# Redesigning a nanobody against a DJ-1/PfpI family protein

The target is a DJ-1/PfpI family protein from Enterobacterales, possibly just one domain of it. The binder is a 116-residue nanobody.

Target sequence: MKKVILFLCQGLEEYEASVFTDTIGWTTTYGLEPIELVTVGLRQKVKCAWNFTIEPEYQLHEIDDDGFDAIAIPGGMSRAGFMKMHLMSAF

Starting nanobody: QVQLQESGGGLVQAGGSLRLSCVASGRTDDTDLTVWFRQAPGKERKFVAAILYRITIYAESVKGRFTISRDNAKNTVHLQMNSLKPEDTAVYYCHSFDIETEDSYWGKGTQVTVSS

Backbone model:
């Protein structure tokens, strides 16, 4: 089973995170290739770019698992303006 | 103001080992994502391995042969490359960015050449 981190940073654009979660959720539901999604952040509550506040499942310092296949980092508002989504993947 | 310097490349026979280092001359911490890429002549730059805190990710082609690690005391990320193959021949680049701010930096690259 592939195991993916979705990194939820302060200021992320809700659409970029939700597109990723929906894609993985439907892929798993239709029985294609099962993917375990783990949400990780630097804070217990993350204020997104717009009106959502969300809670990652884990803080970064709580992760001690080297079995991950990918890291996805949704883009959003940052010090340098709008950030692009980043994906580092074995697959 | 962060600068990255790769070292440890060179010529090695197939089946041999090399250890690459990426040294940052500025502040880094556990929230920096450090990625090794490689680029063979005439080809696109390709992902090799990444480290963020204790999380490591490897390209399928290097799993079990390469190990990425971080030495925070020395602001250094290492790439231990074992069981090297001629197809591992490339310029290896380290790339670092802060996942919170997207401040990013590239090294100048180090050549790895694996002879058969």
């Amino acid at each position: 089973m592939k195991k993916v981190i979705l990194f939820l940073c302060q200021g992320l654009e809700e659409y970029e995170a939700s597109v990723f979660t929906d894609t993985i959720g439907w892929t798993t539901t239709y029985g294609l290739e099962p993917i375990e999604l783990v949400t990780v952040g630097l804070r217990q509550k993350v204020k997104c770019a717009w009106n959502f506040t969300i809670e990652p499942e884990y803080q970064l310092h709580e992760i001690d698992d080297d079995g991950f296949d990918a890291i996805a980092i949704p883009g959003g508002m940052s010090r340098a303006g709008f950030m692009k989504m980043h994906l580092m993947s074995a697959f | 103001q962060v600068q990255l310097q790769e070292s440890g490349g060179g010529l090695v026979q197939a089946g041999g080992s090399l250890r690459l280092s990426c040294v940052a001359s500025g502040r880094t911490d556990d929230t920096d994502l450090t990625v090794w890429f490689r680029q063979a002549p005439g080809k696109e730059r390709k992902f090799v391995a990444a480290i963020l805190y204790r999380i490591t990710i490897y390209a399928e082609s290097v799993k079990g042969r390469f190990t990425i690690s971080r030495d925070n005391a020395k602001n250094t990320v290492h790439l231990q490359m074992n069981s090297l193959k001629p197809e591992d021949t490339a310029v290896y680049y380290c790339h670092s960015f802060d996942i919170e701010t997207e401040d990013s930096y590239w090294g100048k690259g180090t050549q790895v050449t694996v002879s058969s």

The site on the target combines nonpolar strand residues (I5, F7, I71, I73, M88), a stretch from L60 to D69 that mixes hydrophobic and acidic side chains, and loops around C9, L42 and M83. Numbering is sequential along each chain, without an antibody scheme. All structures and binding effects here are computed, so read them as plausible guesses rather than measurements.

Each variant is built on and compared with the working design, the best so far. Replacements are always in the nanobody.

## 1. T28I/I99L/S104E

I99 in CDR3 rests against target F7 and I73, while T28 in CDR1 and S104 in CDR3 have no lasting contact. Applied to this binder, the set yields a predicted tighter binder and becomes the working design.

L99 keeps only F7, I28 stays free, and E104 hydrogen-bonds to target H86. Nanobody F97 and E102 gain target M83 and S78 respectively, while nanobody E100 loses its salt bridge to target R43. A better-seated CDR3 may explain the gain, but no single replacement can be credited.

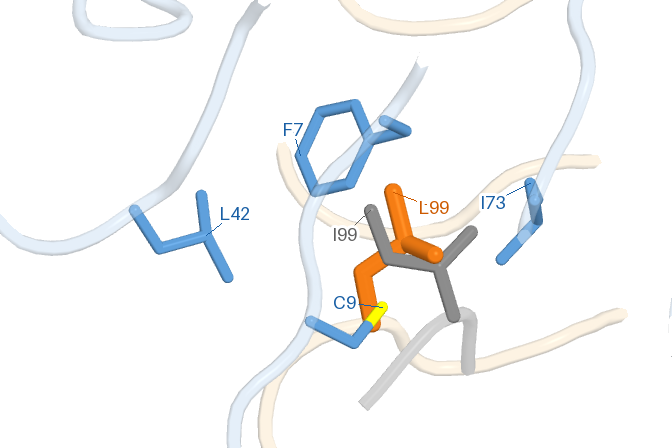
I99L near target F7, C9, L42 and I73, with the old side chain gray, the new one orange and target residues blue. Each close-up shows one of several predicted models, with close polar atoms joined by dashes; a bond that most other predictions lack is treated as absent in the text.

## 2. T31S/Y53G/L99V

T31 touches target L42 and L99 touches F7. Y53 in CDR2 lies against target L60 and H61 and hydrogen-bonds to the H61 backbone. On a quick pass, the set seems binding-neutral in the model and is not kept.

S31 and G53 only graze L60, while V99 reaches F7 and L42. Nanobody R54 picks up hydrogen bonds to the target backbone at H61 and I63, perhaps offsetting the lost tyrosine.

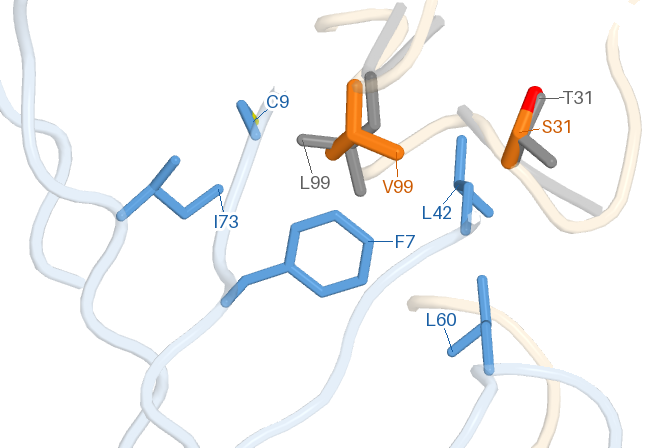
L99V and T31S near target F7, C9, L42, L60 and I73.

## 3. Y53G

This removes only the tyrosine that meets target L60 and H61. Predicted binding stays put, and so does the working design.

G53 makes no lasting contact, and nanobody R54 again bonds to the target I63 backbone. Despite its contacts, the ring appears dispensable.

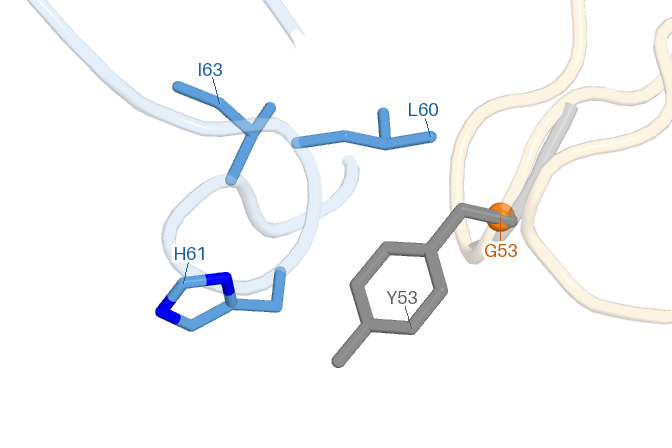
Y53G near target L60, H61 and I63.

## 4. I55R/I57V/T101R

In CDR2, I55 sits against target I5, I63 and F68, and I57 spans F68 to I71 plus A90. T101 grazes target R79. The thing to know about this set is that it greatly weakens the predicted interaction, so it is dropped.

The model cannot place the nanobody reliably, leaving no contacts to read. Plausibly, R55 forces a charge into a greasy patch, or R101 repels target R79.

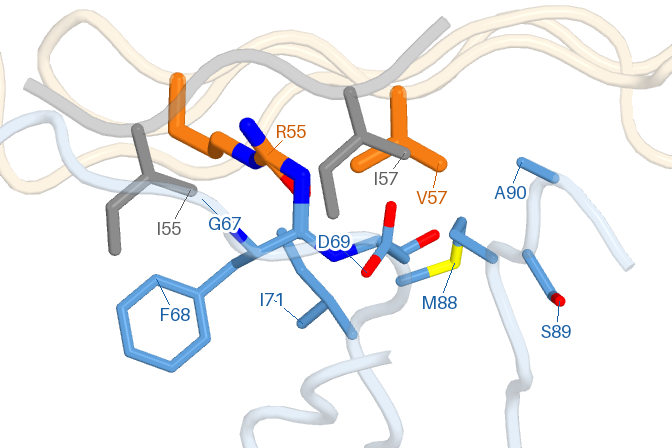
I57V and I55R near target F68, D69, I71, M88 and A90.

## 5. E102Q

E102 in CDR3 touches target S78 and M83. This replacement yields a tighter binder in the prediction and joins the working design.

Q102 keeps both partners and adds target C9. Glutamine is about the size of glutamate but neutral, so it probably costs less to bury beside cysteine and methionine while still able to hydrogen-bond.

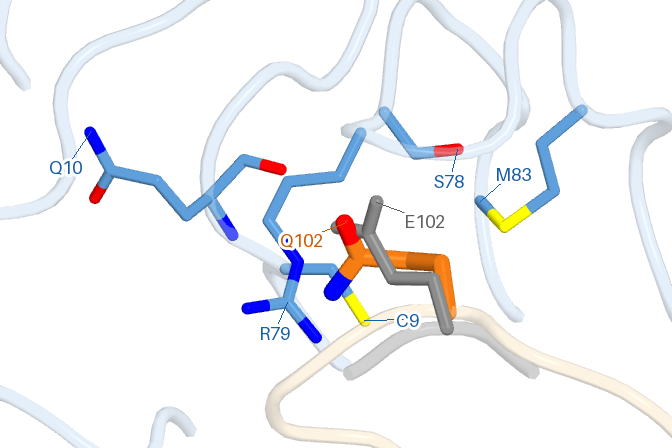
E102Q near target C9, Q10, S78, R79 and M83.

## 6. T31S/Y53G/F97L

T31 touches target L42, Y53 meets L60 and H61, and F97 in CDR3 covers I73, M83 and H86. The set looks neutral for modelled binding and is not kept.

S31 holds L42, G53 is free, and L97 retains only H86. Nanobody E104 loses its bond to target H86, while nanobody R54 gains one to the target H61 backbone. The aromatic ring at 97 seems optional.

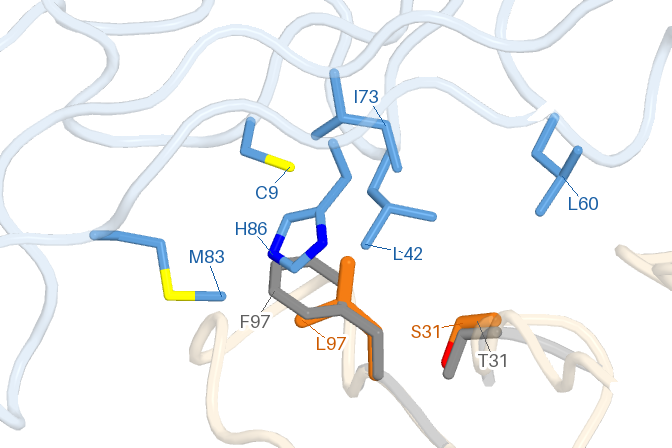
F97L and T31S near target L42, L60, I73, M83 and H86.

## 7. L52G/I55P/E100D

L52 in CDR2 nestles against target F7, L60 and I71, and I55 against I5, I63 and F68. E100 touches L42 and pairs with R43. Predicted binding goes down, and the set is discarded.

D100 preserves its contacts, but G52 merely brushes target D65 and P55 loses I63. Nanobody R54 also loses its salt bridge to target D64. Stripping nonpolar bulk from CDR2 is a likely cause, and proline may distort the loop.

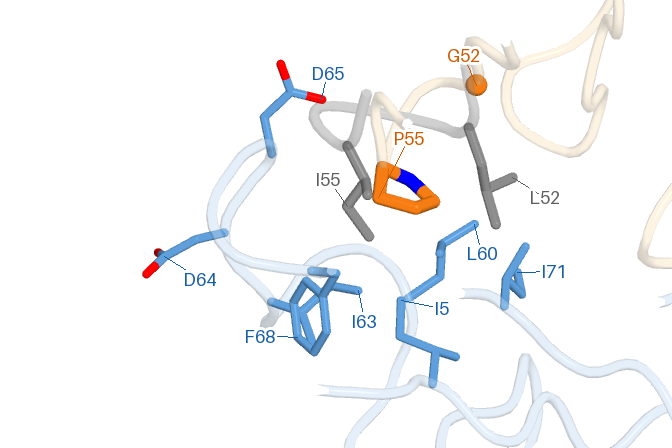
I55P and L52G near target I5, L60, I63, F68 and I71.

## 8. Y58D/A59K/L99G

Y58 and A59 skim target A90, and L99 touches F7. The set leaves the computed interaction much as it was and is not kept.

D58 still skims A90, K59 bonds to the target F91 backbone, and G99 makes only faint contacts. The salt bridge from nanobody R54 to target D64 disappears. Either position 99 contributes little or gains elsewhere mask the loss.

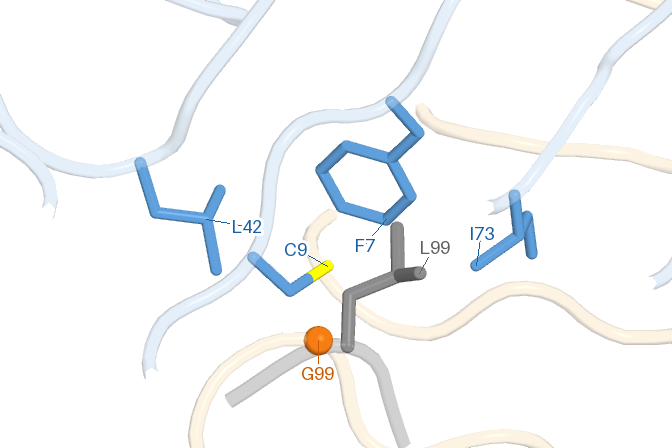
L99G near target F7, C9, L42 and I73.

## 9. I55T/I57Y/T101Y

I55 contacts target I5, I63 and F68, I57 runs along F68 to I71, and T101 grazes S78 and R79. The result is predicted to be a much looser binder and is dropped.

T55 leaves the hydrophobic patch for target D66, Y57 keeps only F68 and I71, and Y101 leans on R79. Neighboring CDR2 contacts with target I71, H61 and D64 go too, suggesting that the loop no longer seats properly.

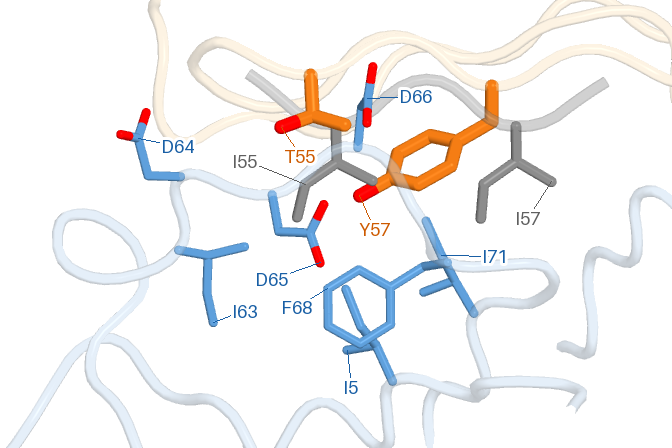
I57Y and I55T near target I5, I63, D66, F68 and I71.

## 10. V35M/I55F/D103Y

V35 touches target M88, I55 occupies its patch at I5, I63 and F68, and D103 brushes A80. The set seems to hurt predicted binding and is discarded.

M35 keeps M88, Y103 rests on A80, and F55 adds target D66 to the old partners. However, nanobody Y53 and R54 lose their polar links to target H61 and D64. Phenylalanine may be too bulky at 55, though the other replacements could contribute.

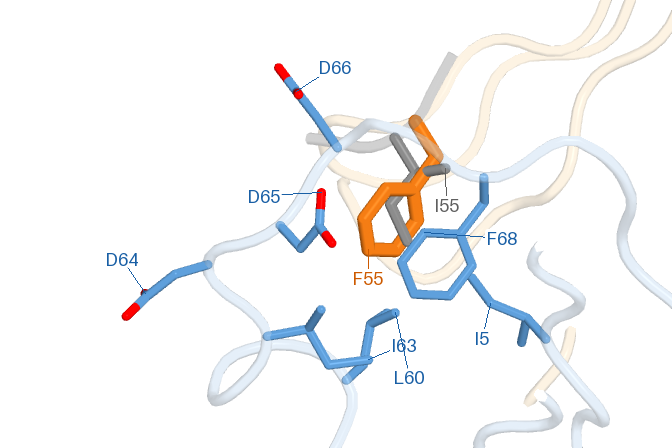
I55F near target I5, I63, D64, D66 and F68.

## 11. Y53G/I57V/L99V

Y53 meets target L60 and H61, I57 lines F68 to I71, and L99 touches F7. Computed binding stays level, and the working design is unchanged.

G53 grazes L60, V99 adds L42, and V57 keeps all of isoleucine's partners. A smaller branched side chain apparently suffices at 57, which shifts suspicion in variant 4 toward the arginines.

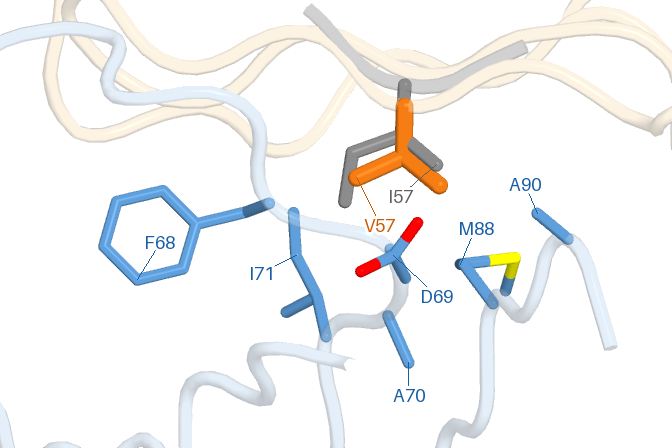
I57V near target F68, D69, A70 and I71.

## 12. L52F/Y53G/F97L

L52 contacts target F7, L60 and I71, Y53 meets L60 and H61, and F97 covers I73, M83 and H86. Together these replacements strengthen the predicted interaction, and all enter the working design.

F52 trades F7 for target I5, which nanobody I55 gives up. G53 grazes L60, L97 keeps H86, and nanobody R54 bonds to the target backbone at H61 and I63. Y53G and F97L were part of a neutral set in variant 6, so the larger ring at 52 may fill the hydrophobic surface better. L52F is not tested alone, however, and could depend on its companions.

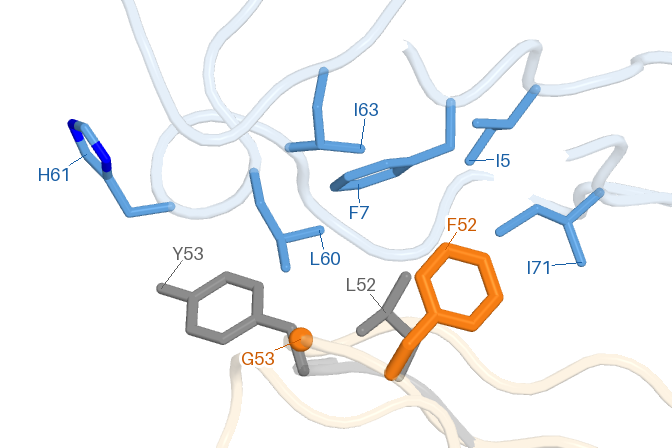
L52F and Y53G near target I5, F7, L60, H61 and I71.

## 13. L33F/R54H/I55R

L33 touches target M88. R54 bonds to the H61 and I63 backbone and pairs with D64, while I55 contacts I63, D65 and F68. The set yields a far looser predicted binder and is dropped.

No trustworthy binding arrangement emerges. As in variant 4, arginine at 55 is a suspect, and histidine probably cannot match arginine's reach and charge at 54.

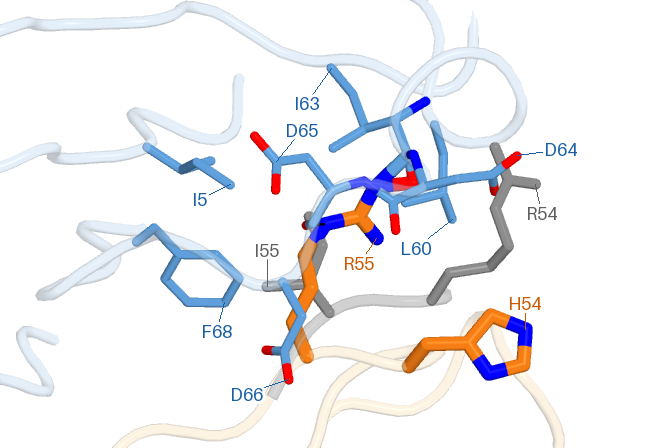
I55R and R54H near target I63, D64, D65 and F68.

## 14. I55T/I57G/Y58S

I55 contacts target I63, D65 and F68, I57 lines F68 to I71, and Y58 skims A90. The set seems to hurt modelled binding badly and is discarded.

The complex is too uncertain to assign contacts. Shrinking both isoleucines presumably removes much of the nonpolar surface that meets target F68.

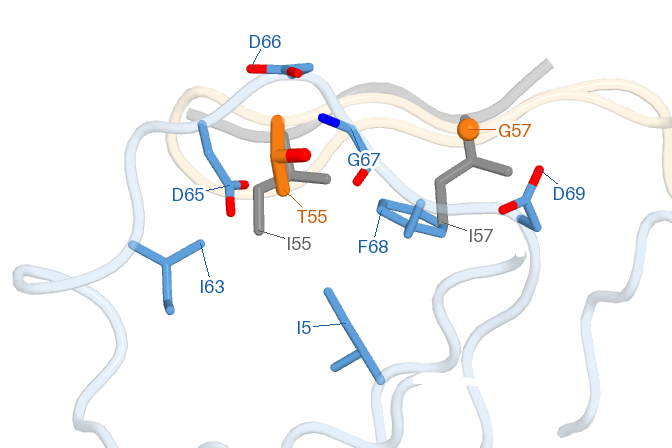
I55T and I57G near target I5, I63, D65, F68 and D69.

## 15. R54K/L97F/Q102T

R54 engages target H61, I63 and D64, and L97 touches H86. Q102 contacts C9 and M83 and now also bonds to the Q10 backbone. Predicted binding holds steady, and the set is not kept.

K54 retains only the D64 salt bridge, and F97 regains I73 and M83. T102 keeps C9 and M83 and hydrogen-bonds to target S78. Gains in CDR3 may balance the lost backbone bonds.

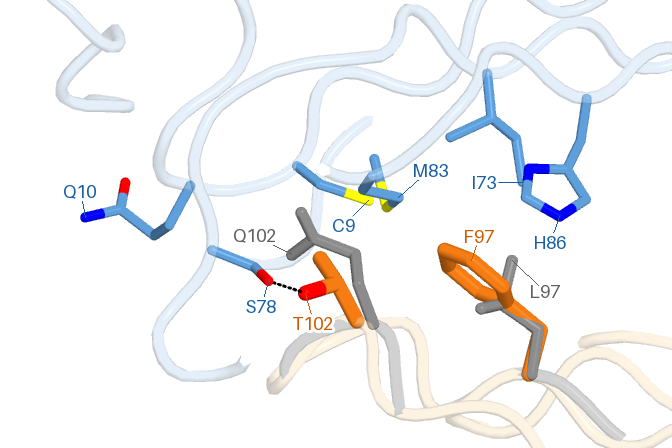
Q102T and L97F near target C9, I73, S78, M83 and H86.

## 16. R54K/L99V/Q102L

R54 again starts out bound to target H61, I63 and D64, L99 to F7, and Q102 to C9, Q10 and M83. This set sharply weakens the predicted interaction and is dropped.

K54 keeps D64, V99 touches F7 and L42, and L102 meets C9, S78 and M83 without a hydrogen bond. Nanobody T56 loses a backbone bond to target D65. R54K and L99V each appeared in neutral sets, so losing polarity at 102 may matter, but the contacts hardly explain so large a drop.

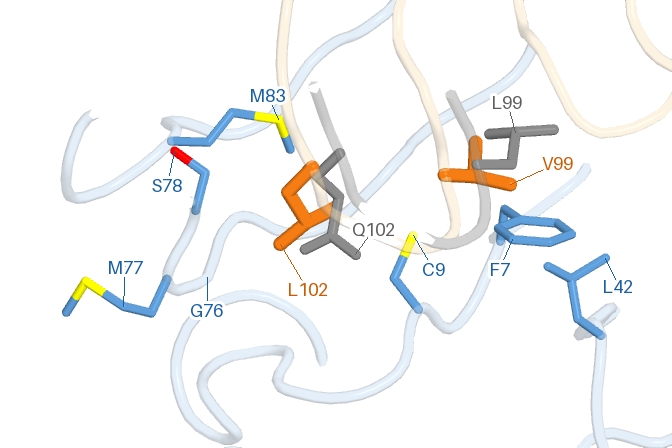
Q102L and L99V near target F7, C9, L42, S78 and M83.

## 17. D103E

D103 only brushes target A80. The replacement yields a binder predicted to match the working design and is not kept.

E103 has no lasting contact, which suits a position that probably faces solvent.

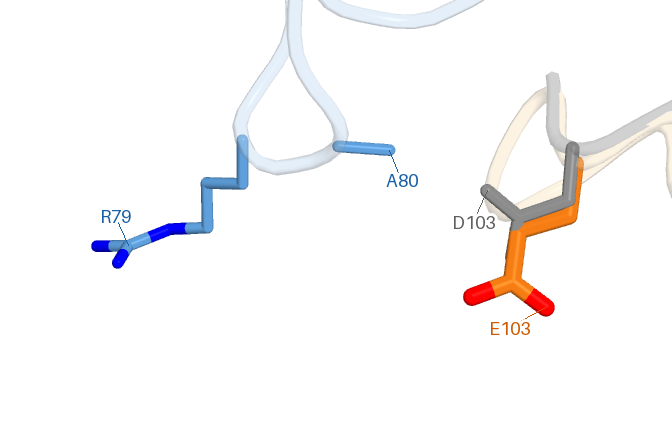
D103E near target R79 and A80.

## The final design and what the target wants

Variant 12 is the best overall, carrying T28I/L52F/Y53G/F97L/I99L/E102Q/S104E. Its predicted binding is far better than the starting nanobody's, although the modelled interface is only moderately confident.

Final sequence: QVQLQESGGGLVQAGGSLRLSCVASGRIDDTDLTVWFRQAPGKERKFVAAIFGRITIYAESVKGRFTISRDNAKNTVHLQMNSLKPEDTAVYYCHSLDLETQDEYWGKGTQVTVSS

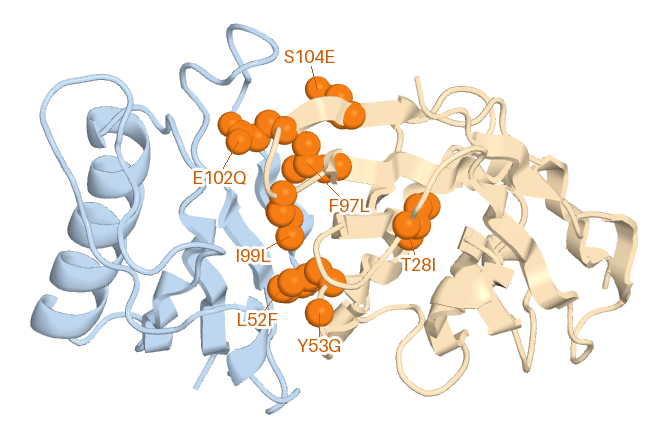
The whole final complex, with the target pale blue, the binder pale orange and side chains that differ from the start as orange spheres.

The predictions favor a hydrophobic CDR2 against target I5, L60, I63, F68 and I71. That means phenylalanine or leucine at nanobody position 52, isoleucine at 55, and isoleucine or valine at 57. Beside these, they favor a positive residue at 54 facing target D64, with arginine also able to bond to the backbone. Nanobody L33, V35 and F47 supply nonpolar cover for target M88.

In CDR3, the predictions favor a neutral polar side chain at 102, such as glutamine or threonine, near target C9 and M83. Leucine or phenylalanine serves at 97, and positions 53, 99 and 103 look forgiving.

Avoid charge or leucine at 102, and be wary of glycine at 52 or 57. Above all, leave I55 alone: every variant that replaces it is predicted to bind worse, though each carries other replacements too.